Biochemist: The target is citryl-CoA lyase (CitE) from Nitrososphaerota, possibly just one domain of it: MPSIESALGVVNCHQIASSSKRIDALVFGIFDLLNDMGIEYTKGNPRGAKYSRYKVPVAATAAGVTAIDGIWQDLKDKSGFVKDCQVGRSLGYSGKSAIHPDQIKTIHRIFHPSKPEIAWAKKVCSVYKKSTKKGKGATVIEGKMIDEVHYKRAKALLEI

The starting design is a 63-residue minibinder: SGMAELTALLNDPDYELLNMDPYWKGGKYRVRFNFKDSDSDSNEVVKSVTVEFDDIDDVIAAL

Modelled complex:
């Protein structure tokens, strides 16, 4: 699991992710990246790290691997931590590095699919497969229209 | 087993846990545990173990 923690690493992160079949994720190494770029860490994700934080999940997705967001260092700023997790989730990260066990529950809550979401994804996959065996390209589940786009999203969430 | 290796490393005085990388993949919650040499002044990761969990409470219980 490579850490992308330098400007060169950011430039090459897709190539790095694709370099071995044993690689299952890229980690965004924000603290070391800022040091490499000569940017002072103050709070959260400074503006100078924005491009790099956005690029990592795109590169990971292109290589078929997962992206793991960088650490949050201020253990006393709980609301800032929650907001940073939410941003990371919206950027396509599926996890976040933790420096203390107290951070794990929040990371799980924000990054982990809920039990209802997992159950829905399993239902979509099962019902849609049966529908396509009958020659239909779309079906209805609980009043919602389900097509191939919904099926592909459900498969990706379950990684099947 | 990854859980057996994690337990051994957590109890081994030669290793110190640095950080954890929790993430979702393959229908499972996974955590990579990263360790340094306890005697080293550097934060270089020298050992890692990835464990799959069915429940977040099991991650907390392992720690």

Where do they meet?

Structural biologist: The binder's first strand pairs with the target backbone at Ser94, Lys96 and Ala98, and its second helix lies against the target helix bearing Ile104, Lys105 and His108. All structures and outcomes here are computed, not measured.

Biochemist: The first step is Gly26→Asp, in a binder loop whose backbone hydrogen-bonds to target Glu159. Does it enhance affinity, reduce it, or neither?

Structural biologist: It is predicted to be neutral, so the start remains the running best. The hydrogen bond goes and two negative charges sit close together, apparently at little cost.

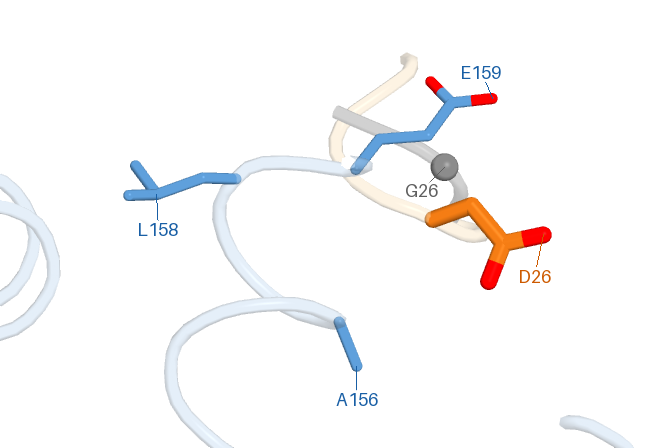
Gly26→Asp, with the old residue gray, the new one orange, and target Ala156, Leu158 and Glu159 blue. Each close-up shows one of several predicted models, with close polar atoms joined by dashes; some don't hold up in repeat predictions, and the text doesn't count them.

Biochemist: Binder Met20, in the first strand, pairs with target Ala98 and nestles against it, His100, Pro101 and Ile104. Would Met20→Asp compromise the hold?

Structural biologist: Yes, the predicted hold weakens. No reliable pose emerges, but a charge probably suits this largely nonpolar patch poorly.

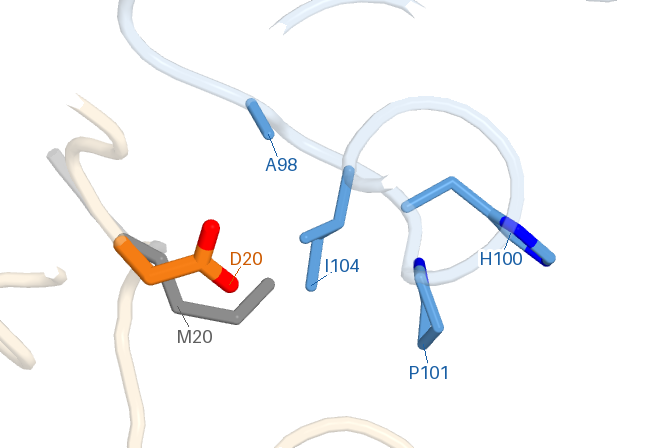
Met20→Asp with target Ala98, His100, Pro101 and Ile104.

Biochemist: Back at the loop glycine bonded to target Glu159, is Gly26→Arg a good or bad idea?

Structural biologist: Neither, really; modelled binding holds steady. Arginine rests against Glu159 without forming a salt bridge, so neither charge seems to help here.

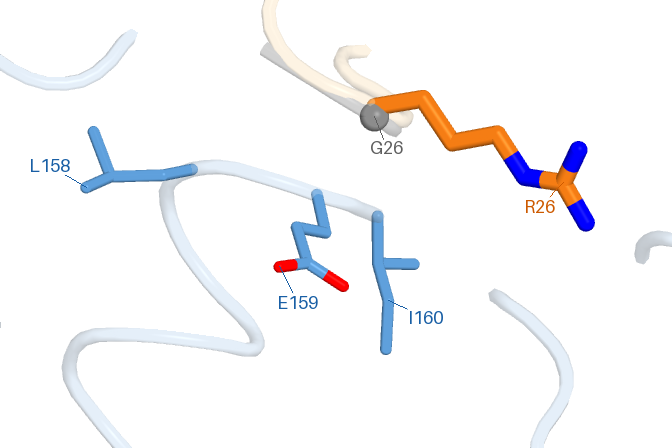
Gly26→Arg beside target Leu158, Glu159 and Ile160.

Biochemist: How would you classify Met20→Leu, on the patch around target Ala98 and Ile104?

Structural biologist: Neutral, by prediction. Leucine keeps the backbone bond to Ala98 but loses methionine's packing, which suggests that packing is dispensable if the side chain stays nonpolar and moderate in size.

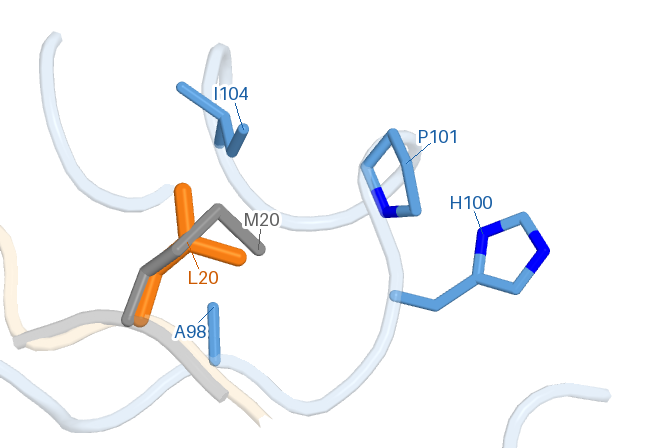
Met20→Leu with target Ala98, His100, Pro101 and Ile104.

Biochemist: Binder Arg30, in the second strand, grazes target Asp24, while Ile56, in the second helix, contacts target Ile104 and His108. Would Arg30→Asn with Ile56→Asn loosen the grip?

Structural biologist: Unlikely; it is expected to stay the same. Asn30 just reaches His108, while Asn56 hydrogen-bonds to that histidine and leans on target Lys105. New polar contacts may offset the lost hydrophobic ones.

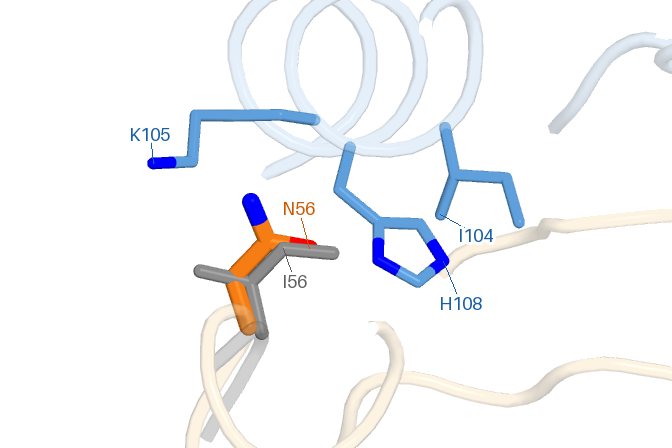
Ile56→Asn near target Ile104, Lys105 and His108.

Biochemist: Asp57, on the same binder helix, brushes target Lys105. Is Asp57→Gln good or bad for binding?

Structural biologist: Neither, in the predictions. Glutamine is just as peripheral, so the charge seems to contribute little in this design.

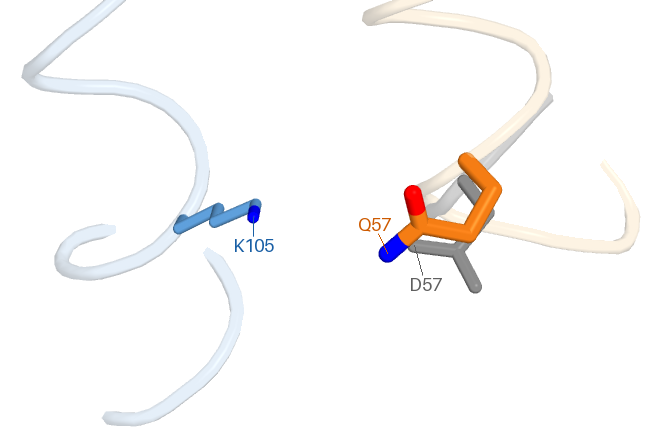
Asp57→Gln beside target Lys105.

Biochemist: Classify Met20→Trp with Tyr23→Gln. The methionine covers the target's Ala98 patch; the tyrosine, on the same strand, touches target Met1 and Ile68 and hydrogen-bonds to target Asp24.

Structural biologist: Predicted to be affinity-reducing. There is no dependable pose to inspect. Tryptophan may be too bulky, or glutamine too polar, but the two effects cannot be separated.

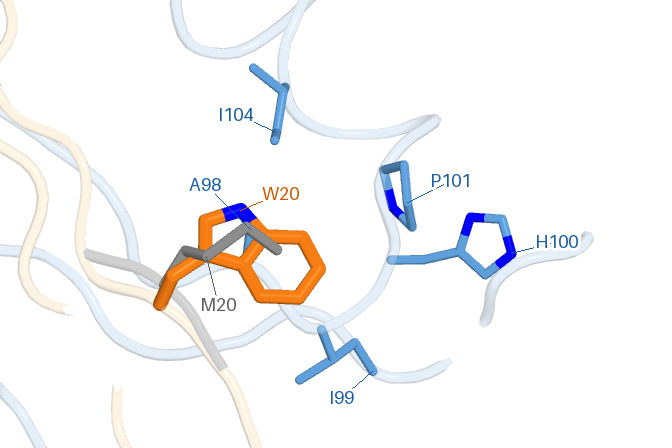
Met20→Trp with target Ala98, Ile99, His100, Pro101 and Ile104.

Biochemist: Binder Trp24, further along that strand, pairs with target Ser94, bonds to the backbone of target Leu157, and contacts target His112, Pro113 and Ile118. Would Trp24→Pro compromise the hold?

Structural biologist: Yes, it is computed to weaken, and the binder's placement becomes uncertain. Proline lacks a backbone NH and restricts the chain's shape, so it probably disrupts strand pairing.

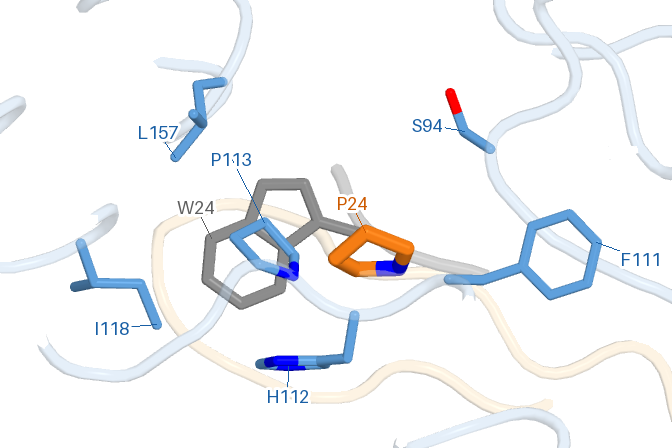
Trp24→Pro among target Ser94, His112, Pro113, Ile118 and Leu157.

Biochemist: Arg32, in the binder's second strand, lies against target Met1. Arg32→Val: good idea or bad?

Structural biologist: Neither; predicted binding is about level. Valine also reaches Met1, so this contact seems not to need a long, charged side chain.

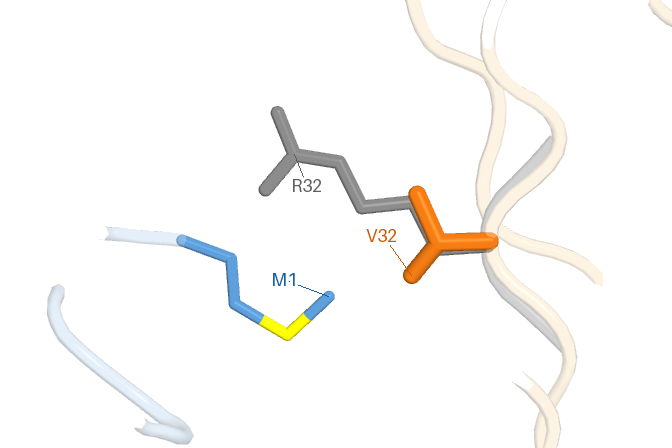
Arg32→Val beside target Met1.

Biochemist: The binder's terminal Leu63 rests on target Pro101. Which class does Leu63→Ile fall into?

Structural biologist: Neutral, as modelled. Isoleucine keeps that contact, as one might expect of a similarly sized hydrophobic residue.

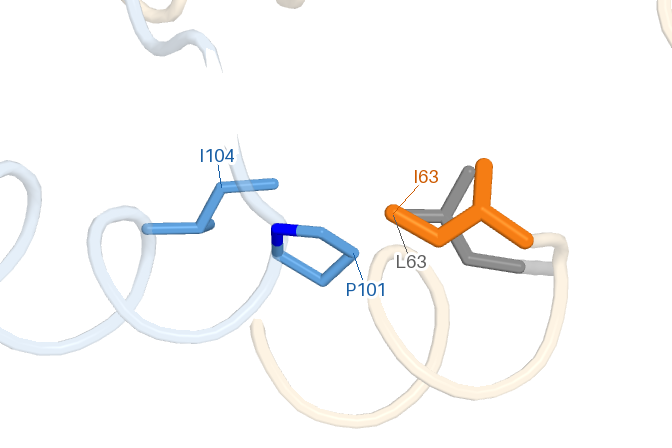
Leu63→Ile near target Pro101 and Ile104.

Biochemist: Tyr29, in the binder's second strand, sits against target His108 and His112. Would Tyr29→Gln weaken the hold?

Structural biologist: Unlikely; the computed hold is much the same, and the start is still the running best. Glutamine gives up His112 but hydrogen-bonds to His108, perhaps an even trade.

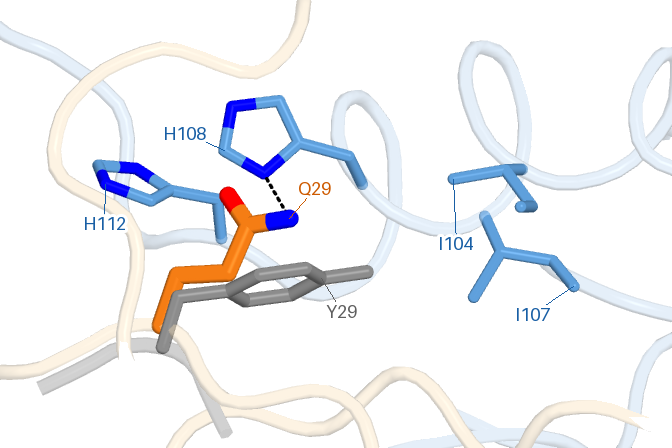
Tyr29→Gln with target Ile104, Ile107, His108 and His112.

Biochemist: Binder Pro22, in the first strand, pairs with target Lys96 and touches both it and Ile107. Is Pro22→Gln a good or bad idea?

Structural biologist: A good one: predicted affinity rises, and this becomes the running best. Glutamine keeps the pairing and the Ile107 contact, and also lies against target Ile104 and hydrogen-bonds to its backbone. Its reach and amide tip probably tie the strand to the target helix. Elsewhere, binder Arg30 gains a salt bridge with target Asp24, while binder Trp24 loses some contact.

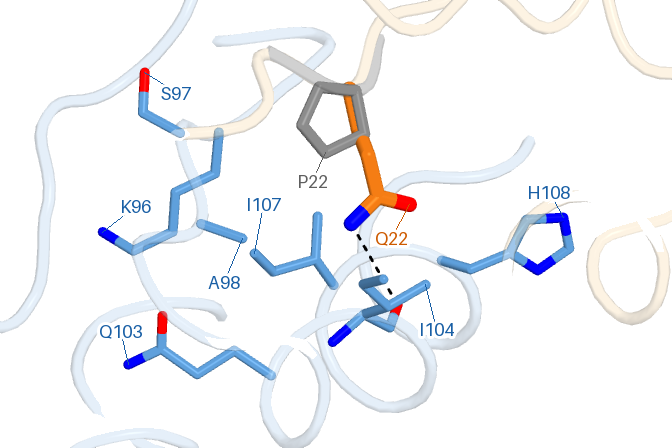
Pro22→Gln among target Lys96, Ile104 and Ile107.

Biochemist: On that design, binder Asn19 in the first strand touches target Ile99, and binder Tyr29 touches target His108. Classify Asn19→Val with Tyr29→Thr.

Structural biologist: Affinity-enhancing in the predictions, so both are carried forward. Val19 meets target Ser97, Thr29 only skims target His108 and His112, and binder Asp57 gains a salt bridge with target Lys105. Both new residues are beta-branched and may steady their strands, though neither can take the credit alone.

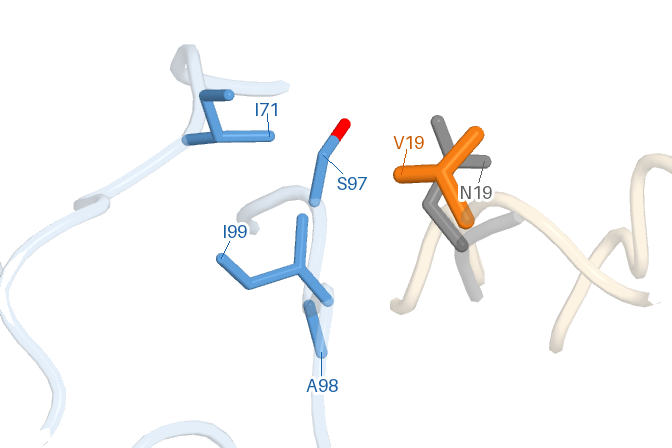
Asn19→Val near target Ile71, Ser97, Ala98 and Ile99.

Biochemist: Binder Met20 now covers target Ala98, His100 and Ile104, while binder Asp21 bonds to target Ser97 and touches Met1 and Ile68. Would Met20→Asn with Asp21→Asn compromise the hold?

Structural biologist: Yes, the predicted loss is large. Asn21 keeps aspartate's contacts, while Asn20 keeps only its backbone bond. Leucine lost that packing harmlessly, so polarity at position 20 or the missing charge at 21 is a likelier cause.

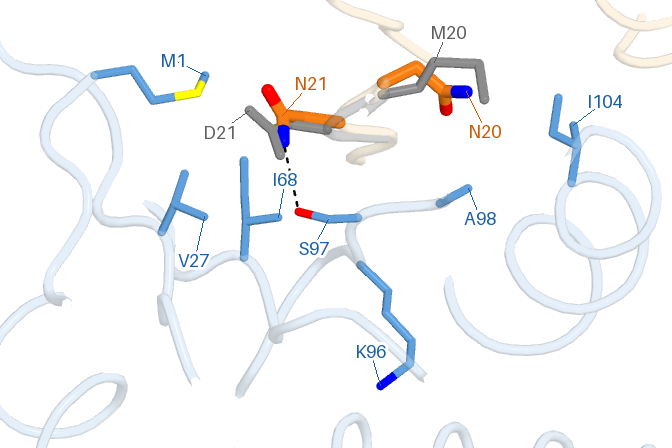
Met20→Asn and Asp21→Asn with target Met1, Ile68, Ser97, Ala98 and Ile104.

Biochemist: Binder Tyr23 still touches target Met1 and Ile68 and bonds to target Asp24. Tyr23→Leu: good or bad?

Structural biologist: Neither; expected binding holds steady, and tyrosine stays. Leucine settles against target Thr66, Ile68 and Ser94, suggesting that nonpolar packing can serve without the hydroxyl.

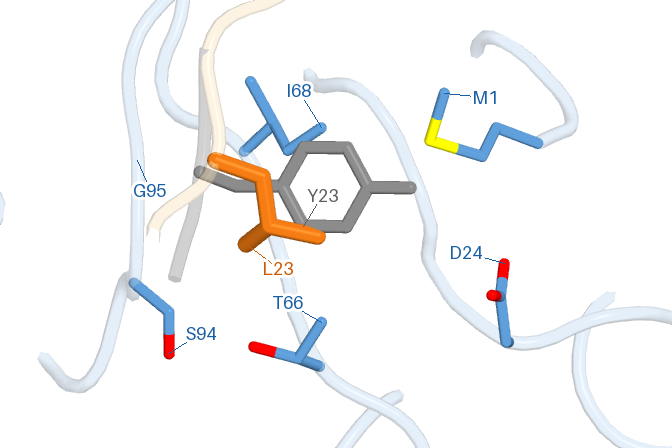
Tyr23→Leu among target Met1, Asp24, Thr66, Ile68 and Ser94.

Biochemist: How do you classify Met20→Tyr with Tyr23→Phe, replacing the methionine on the target's Ala98 patch and the tyrosine bonded to target Asp24?

Structural biologist: Strongly affinity-reducing, by prediction. Tyr20 actually touches more of the target, adding Ile99 and Pro101. Phe23 keeps its packing, but target Asp24 loses both the hydrogen bond and its salt bridge with binder Arg30. Since leucine at 23 needed no hydroxyl, I suspect the ring at 20, though the contacts don't settle it.

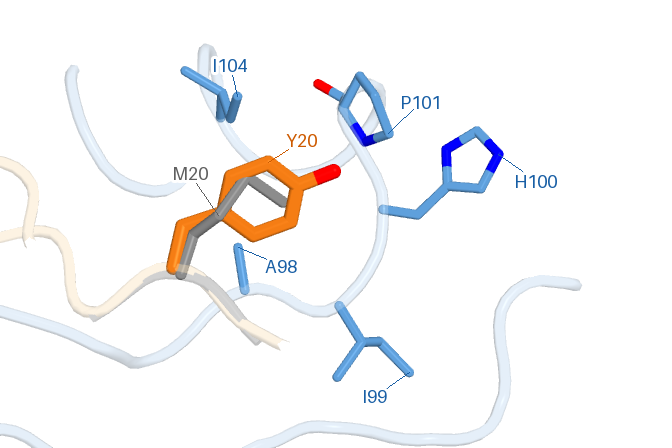
Met20→Tyr with target Ala98, Ile99, His100, Pro101 and Ile104.

Biochemist: In the running best, binder Trp24 pairs with target Ser94, touches His112 and Pro113, and bonds to the Leu157 backbone. Would Trp24→Asn loosen the hold?

Structural biologist: Unlikely; it is predicted to tighten, and the change is kept. Asparagine preserves all those contacts, and the adjoining binder residues gain hydrogen bonds: Lys25 to the backbone of target Glu159, Gly26 to that of Leu158, and Gly27 to target His112. The smaller side chain may let the loop draw closer.

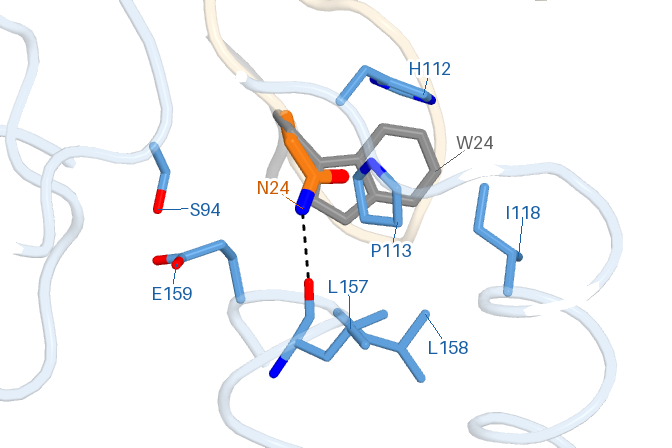
Trp24→Asn among target Ser94, His112, Pro113, Leu157, Leu158 and Glu159.

Biochemist: Which design is best overall?

Structural biologist: The one carrying Asn19→Val, Pro22→Gln, Trp24→Asn and Tyr29→Thr. It is predicted to bind far better than the start, with a confidently modelled interface: SGMAELTALLNDPDYELLVMDQYNKGGKTRVRFNFKDSDSDSNEVVKSVTVEFDDIDDVIAAL

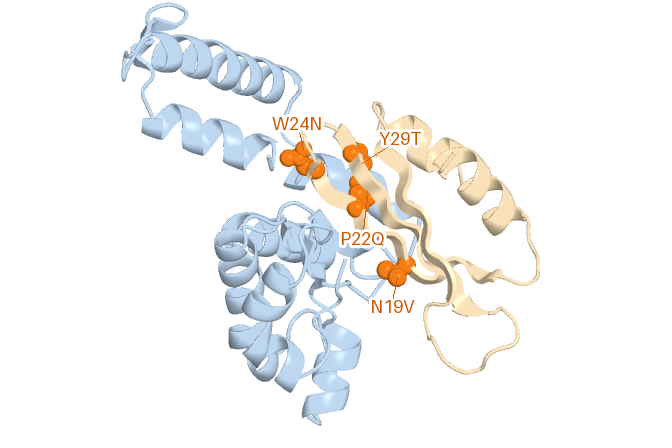
The final complex, with the target pale blue, the binder pale orange, and side chains that differ from the start as orange spheres.

Biochemist: So what does this target want from a binder?

Structural biologist: The predictions favor a strand whose positions 20, 22 and 24 pair with target Ala98, Lys96 and Ser94. They favor methionine or leucine at 20, glutamine at 22 to reach target Ile104, and asparagine at 24, with the following loop bonded to the target. Binder Asp21 supplies a bond to target Ser97, tyrosine or leucine at 23 covers target Ile68, and Val19 with Thr29 helps as a pair.

Around that strand, binder Ile56, Val59, Ile60 and Leu63 cover the target helix, while binder Arg30 and Asp57 form salt bridges, though the changes tried among these made little difference. The predictions argue against proline at 24 and aspartate at 20. Asparagine and large aromatics at 20 also look risky, but those appear only alongside other changes.